Designing a minibinder against a Brevibacillus DUF600 family protein

The binder covers a surface formed by two helical stretches of the target and the loops and strands beside them, where aromatic rings and leucines lie among a few charged side chains. The target is a DUF600 family protein from Brevibacillus, possibly a single domain of it, and the binder is a helical chain of 64 residues. All structures and binding effects here are computed, not measured.

Target sequence: MNIWEALSNLQKHQMLEGIAKDNEYVQEVYIRWFNGNLYYCEYDGFPTEKFDADIQTLKLYDWSYINLPEYTYVYFKQAYDWLNFGGEIELEIDDKIVAFNSKNLDEKLTWRKIFEGEWRIKN

Starting binder: RSRYDFDPELERRVMELLRRAARLTDRKEQFEVMGEAFDVALEAAGGSLARAKELIEDVLEELA

Predicted structure:
Amino acid sequence: MNIWEALSNLQKHQMLEGIAKDNEYVQEVYIRWFNGNLYYCEYDGFPTEKFDADIQTLKLYDWSYINLPEYTYVYFKQAYDWLNFGGEIELEIDDKIVAFNSKNLDEKLTWRKIFEGEWRIKN
Amino acid sequence: RSRYDFDPELERRVMELLRRAARLTDRKEQFEVMGEAFDVALEAAGGSLARAKELIEDVLEELA
């Protein structure tokens, strides 16, 4: 489908995969919702940079929907931003998983958790 | 203080944020202040997580 149709119907739990129409050497492009904005992302949903709306370039691609995984692994910065926008995040450290959201902030945040933990957002 | 040259203004900002975080008991406020301190440290570190960690650890040691 074209980029206009693809963007119009993109849901929060999905990302777009763009495949260049006539150039097999062009890398796939992924686009998702992140914190109320469109972002370019990696194939697993990690948001890289804000979508710049270069429609002329994006017309060169065929677009399709792919479901995001239940979780996307991110750095603390993305997890913190997601939480601030009302999202749910999880921390994995010491073989335990701790969830954070607006209703569950009882777990003390420490610098060890920030730097040594694995953070993920719930898509 | 630091063995490496960090921007003094950004390092001072990190120190102020870490002092504030140490006084807080509200978890939401702690998240916000520590998140800001992380952002400032990462800026001072030129985007390097390893160097941002070093800056925060150096400041925490100075505050101890």

Each round mutates the working design, the best so far, and is compared with it. Mutated positions always belong to the binder.

Binder K53, in helix 3, rests against target F115. Which direction does predicted binding move with K53->R? Upward, and the mutation is kept. Arginine stays on F115 and adds a salt bridge with target E116, probably because its longer, forked side chain reaches the acid more easily.

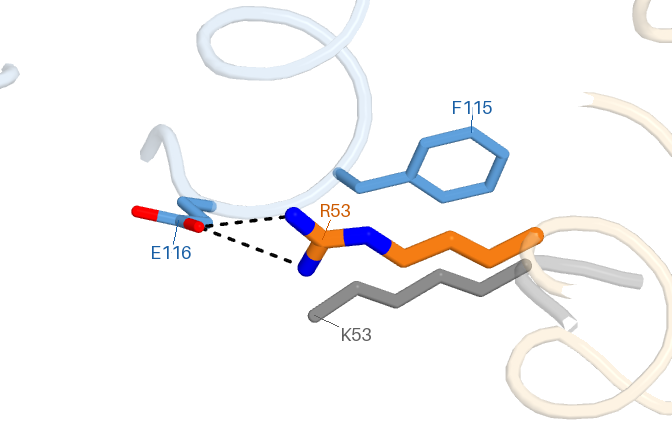
K53->R beside target F115 and E116, with the old side chain in gray, the new one in orange and target residues in blue. Throughout, dashed lines are the polar contacts of just the one model drawn; some don't hold up in repeat predictions, and the text doesn't count them.

Binder D39 forms a salt bridge with target K77, and I56 lies against target W111 and F115. Does D39->A/I56->M reduce the binder's affinity for the target? Yes, predicted affinity falls sharply, and the pair is dropped. The variant cannot be placed on the target with confidence. Losing the charge or the branched side chain could be responsible.

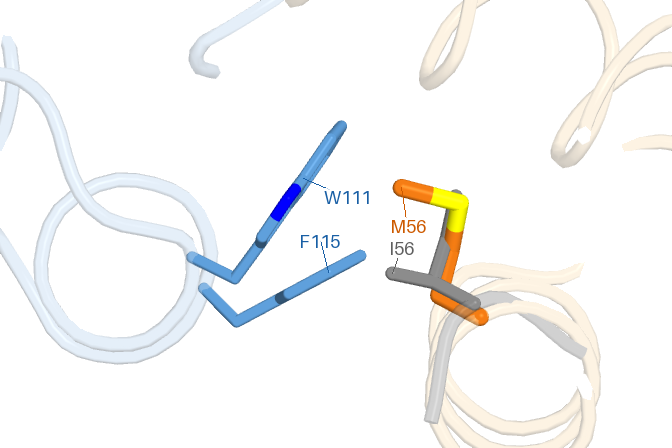
I56->M near target W111 and F115, with the variant laid onto the earlier design's pose.

Consider M34->R, in helix 2, where methionine touches target L109, T110, W111 and I114. Does it raise, lower, or preserve predicted binding? It lowers it, so methionine stays. No reliable pose emerges, which leaves the cause uncertain, though a charge may be hard to accommodate among these mostly nonpolar neighbors.

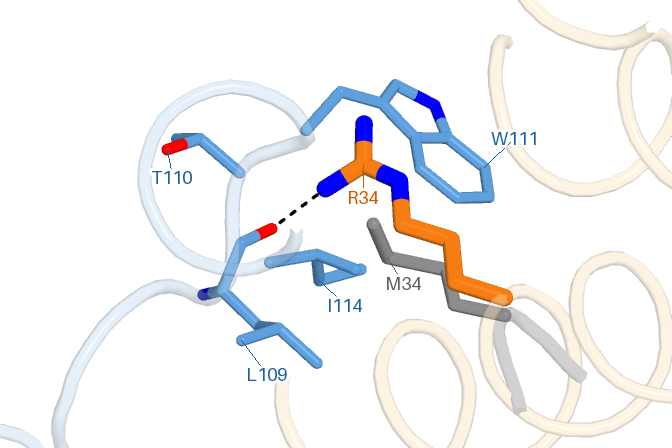
M34->R with target L109, T110, W111 and I114.

Binder G35 makes a backbone hydrogen bond to target Y80. Which way does G35->A move predicted binding? Upward, and alanine joins the working design. Its methyl group meets target F76 and Y80, while binder D39 settles against K77. Alanine probably fills a small gap, and it also favors a helix more than glycine does.

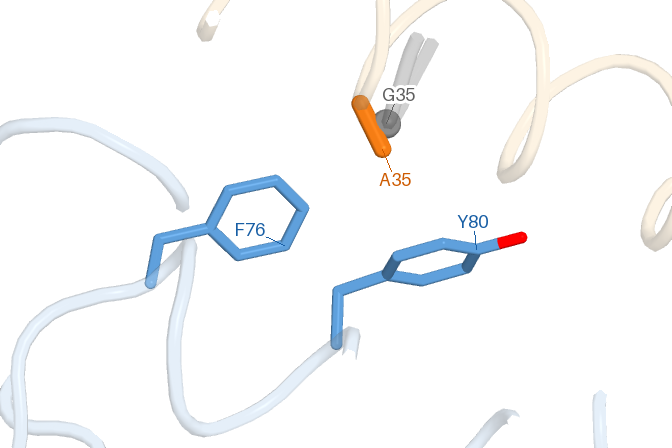
G35->A beside target F76 and Y80.

Binder Q30 has no lasting contact with the target, whereas F31 sits among target Y80, L83, F100, L105 and L109. Does Q30->D/F31->W reduce affinity? No, predicted affinity increases, and both mutations are carried forward. Tryptophan keeps those neighbors, reaches target F76 and W119, and hydrogen bonds to the backbone of E107. D30 remains out of contact, and binder D39 loses its salt bridge. A better-filled pocket is the likely explanation, although the pair leaves the credit unresolved.

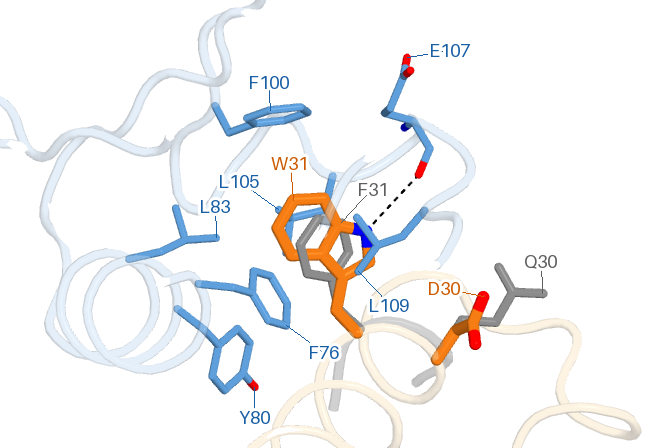
Q30->D/F31->W with target F76, Y80, L83, F100, L105, E107 and L109.

Consider L42->A/R53->Q, where the leucine grazes target Y75 and the arginine holds F115 and E116. Does it raise, lower, or preserve predicted binding? It lowers it greatly, and neither mutation is kept. A42 has no stable contact, and Q53 touches Y75 and F115 but misses E116. Binder L49 gains target K77 and Q78, while A35, A37 and A52 lose aromatic partners. This suggests that the binder shifts, and either mutation could contribute.

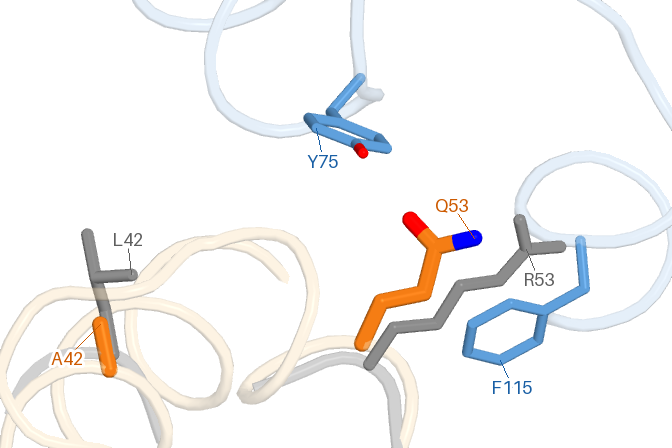
L42->A/R53->Q near target Y75 and F115, with the old binder laid onto the new pose.

Binder A35 nestles against target F76 and Y80. Where does predicted binding go with A35->G? Steeply downward, so alanine remains. Glycine only brushes Y80 and no longer reaches F76. With nothing else mutated, this supports the idea that the methyl group matters for packing, helix stability or both.

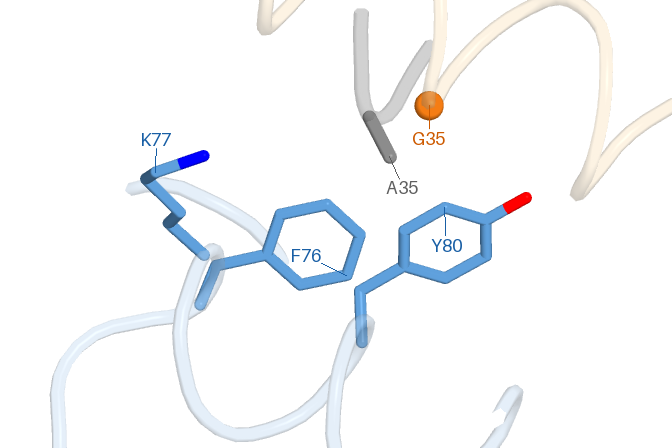
A35->G with target F76, K77 and Y80.

Binder E32 lightly touches target Y80, and L60 leans on target W111. Does E32->D/L60->W reduce affinity? Yes, predicted affinity decreases, and the working design stands. D32 hydrogen bonds to Y80 and W60 stays on W111, but binder F38 loses W111 and A52 loses F115. The new bond may not make up for the disturbed packing.

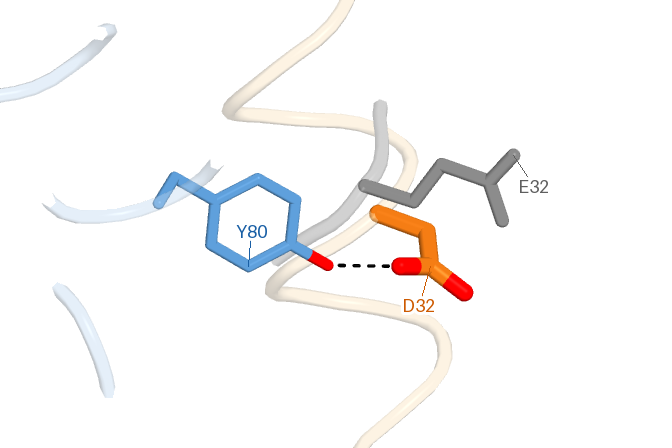
E32->D beside target Y80.

Consider L18->F/L49->E, which replaces leucines lying against target W111 and Y75, respectively. Does it raise, lower, or preserve predicted binding? It lowers it substantially, and both leucines stay. The new side chains keep the same partners, yet binder W31 loses F76 and A52 loses F115. Extra bulk in helix 1 or a charge against the tyrosine ring may unsettle the fit.

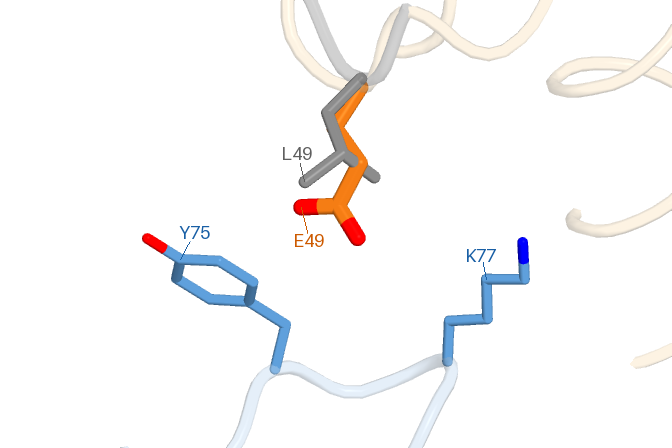
L49->E near target Y75 and K77, with the old binder laid onto the new pose.

Binder K28 touches target L105, while R53 lies on F115 and pairs with E116. Which direction does predicted binding move with K28->L/R53->Y? It stays about flat, and the pair is not adopted. L28 adds target Y80 and L83, and Y53 keeps F115 while hydrogen bonding to E116. Tyrosine may stand in for arginine by holding the same partners, or a gain at one position may mask a loss at the other.

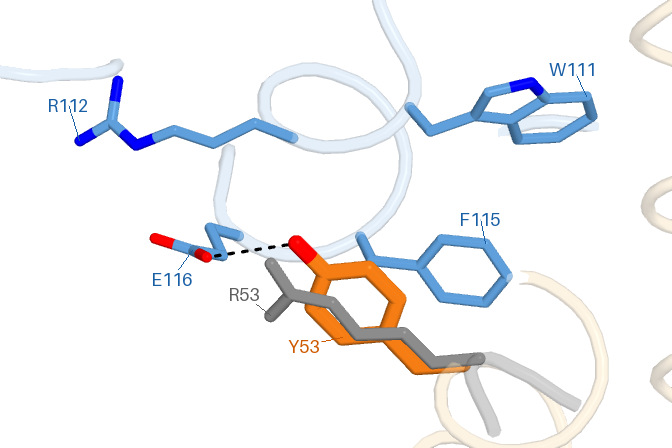
R53->Y with target W111, R112, F115 and E116.

Binder L18 contacts target W111, and A52 contacts target F115. Does L18->Y/A52->G reduce affinity? Yes, predicted affinity drops a long way, and the pair is set aside. Y18 loses steady contact with the target, G52 scarcely reaches F115, and binder F38 comes off W111. Both mutations plausibly loosen the cover over these rings, and glycine may also weaken helix 3.

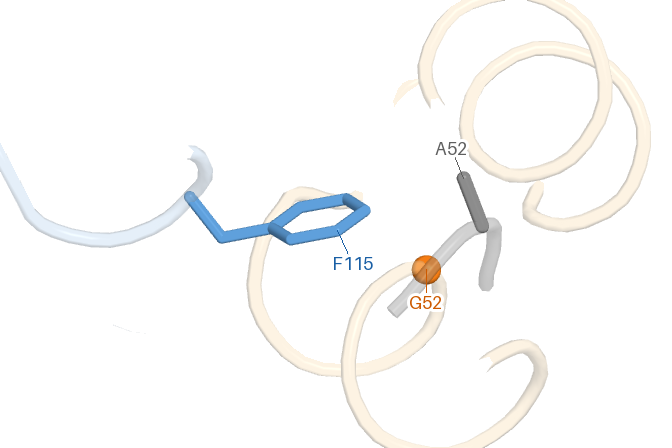
A52->G beside target F115.

Consider R27->M/A35->M, where the arginine touches target D106 near the like charge of K108, and the alanine meets F76 and Y80. Does it raise, lower, or preserve predicted binding? It lowers it, so neither is retained. M27 lies along target L105, D106 and K108, and M35 adds K77, but binder W31 and F38 both lose F76. Methionine at 35 may crowd its neighbors off that ring, though its effect is not isolated.

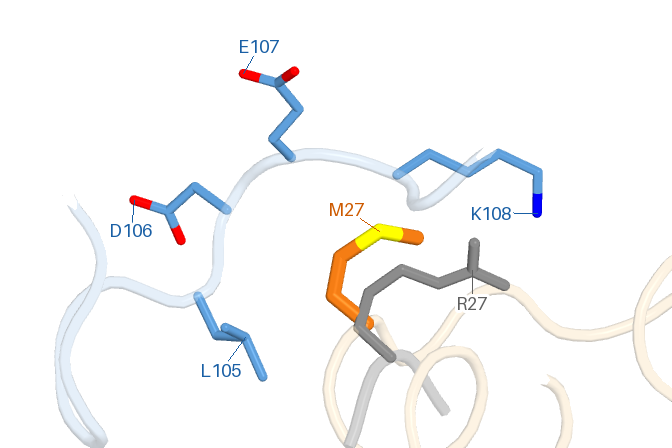
R27->M with target L105, D106, E107 and K108.

Binder W31 fills the pocket lined by target F76, Y80, L83, F100, L105, L109 and W119, and hydrogen bonds to the E107 backbone. Which way does W31->N move predicted binding? Far downward, and tryptophan stays. Asparagine hydrogen bonds to the backbone of E107 and L109, but it packs against L109 alone. Polar bonds apparently cannot replace a large ring in this greasy hollow.

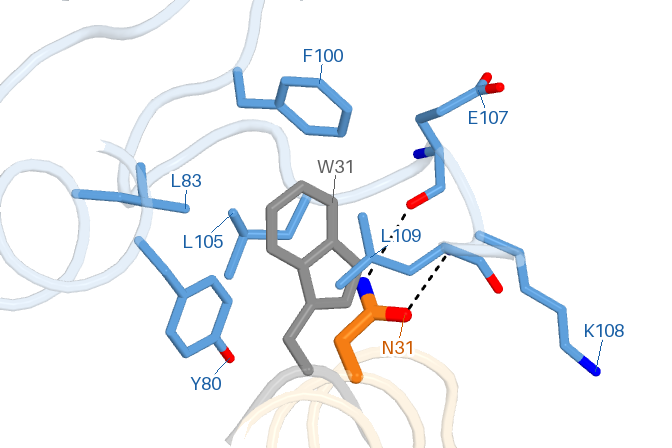
W31->N with target Y80, L83, F100, L105, E107, K108 and L109.

Binder M34 still touches target L109, T110, W111 and I114, but the working design has acquired D30, W31 and A35 since round 3. Does M34->R reduce affinity in this setting? No, predicted affinity increases, and arginine is adopted. It lies along L109, W111 and I114, while binder R27 gains L105 and F38 loses W111. These contacts do not explain the reversal. Perhaps the newer residues steady the pose, or D30, one helical turn away, offsets the charge.

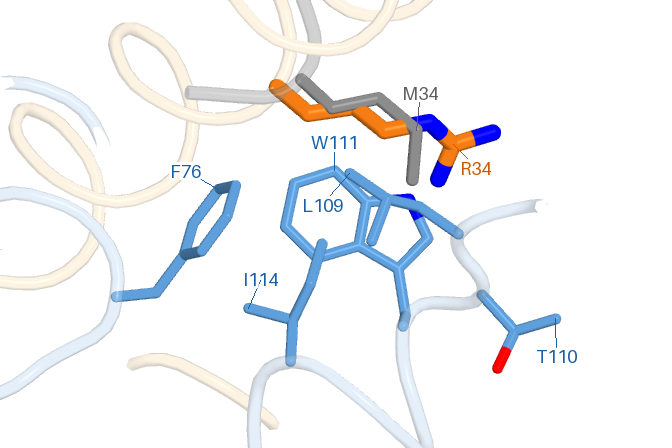
M34->R with target F76, L109, T110, W111 and I114.

Consider L60->W alone, replacing the leucine against target W111. Does it raise, lower, or preserve predicted binding? It roughly preserves it, and leucine is retained. Tryptophan touches the same partner, while binder R27 loses L105 and A37 loses W111, so the larger ring seems to offer no net benefit. This casts suspicion on E32->D in round 8, although the working design has changed since then.

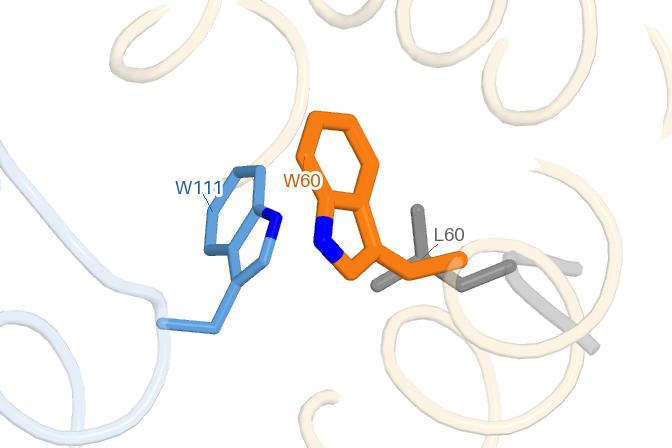
L60->W beside target W111.

Binder R34 runs along target L109, W111 and I114, and D39 touches target K77. Which direction does predicted binding move with R34->V/D39->P? Sharply downward, and both are discarded. No trustworthy pose is found. Proline probably disrupts helix 2, and valine may be too short to span the arginine's partners, but their effects cannot be separated.

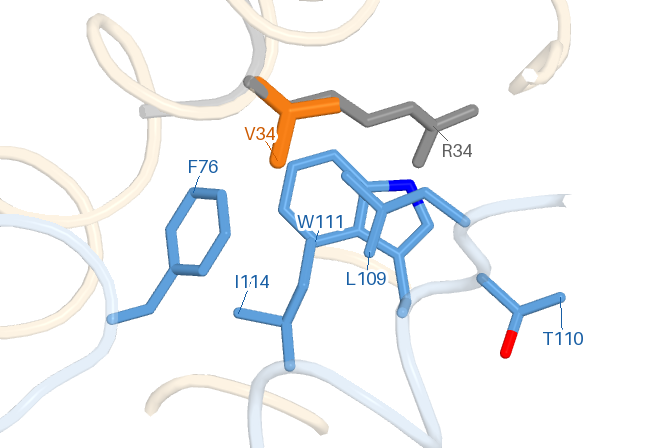
R34->V with target F76, L109, T110, W111 and I114.

The best design overall comes from round 14 and carries Q30->D/F31->W/M34->R/G35->A/K53->R. It is predicted to bind far better than the starting binder, with a confidently modelled interface.

Final binder: RSRYDFDPELERRVMELLRRAARLTDRKEDWEVRAEAFDVALEAAGGSLARARELIEDVLEELA

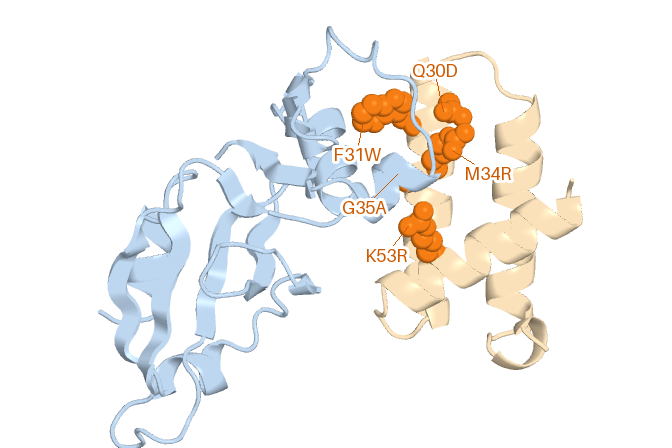
The whole final complex, with the target in pale blue, the binder in pale orange and the side chains that differ from the start as orange spheres.

Against this target, the predictions favor an interface carried by helices 2 and 3. Binder position 31 needs a large aromatic side chain, with tryptophan in the best design, for the pocket around target L83, F100 and L109. Position 35 suits alanine against target F76 and Y80. Position 34 suits a long side chain across target L109, W111 and I114, with arginine favored only once D30, W31 and A35 are present. Position 53 suits a residue that lies on target F115 and bonds to E116, with arginine the best supported. Binder L18, F38, L49, A52, I56 and L60 supply nonpolar cover for the target's exposed rings.

The predictions disfavor glycine at 35 and a small polar residue at 31. On the weaker evidence of paired mutations, they also argue against aromatic rings at 18, methionine at 35, proline at 39, glutamate at 49 and glycine at 52. An added hydrogen bond does not appear to repay the loss of close packing on this surface.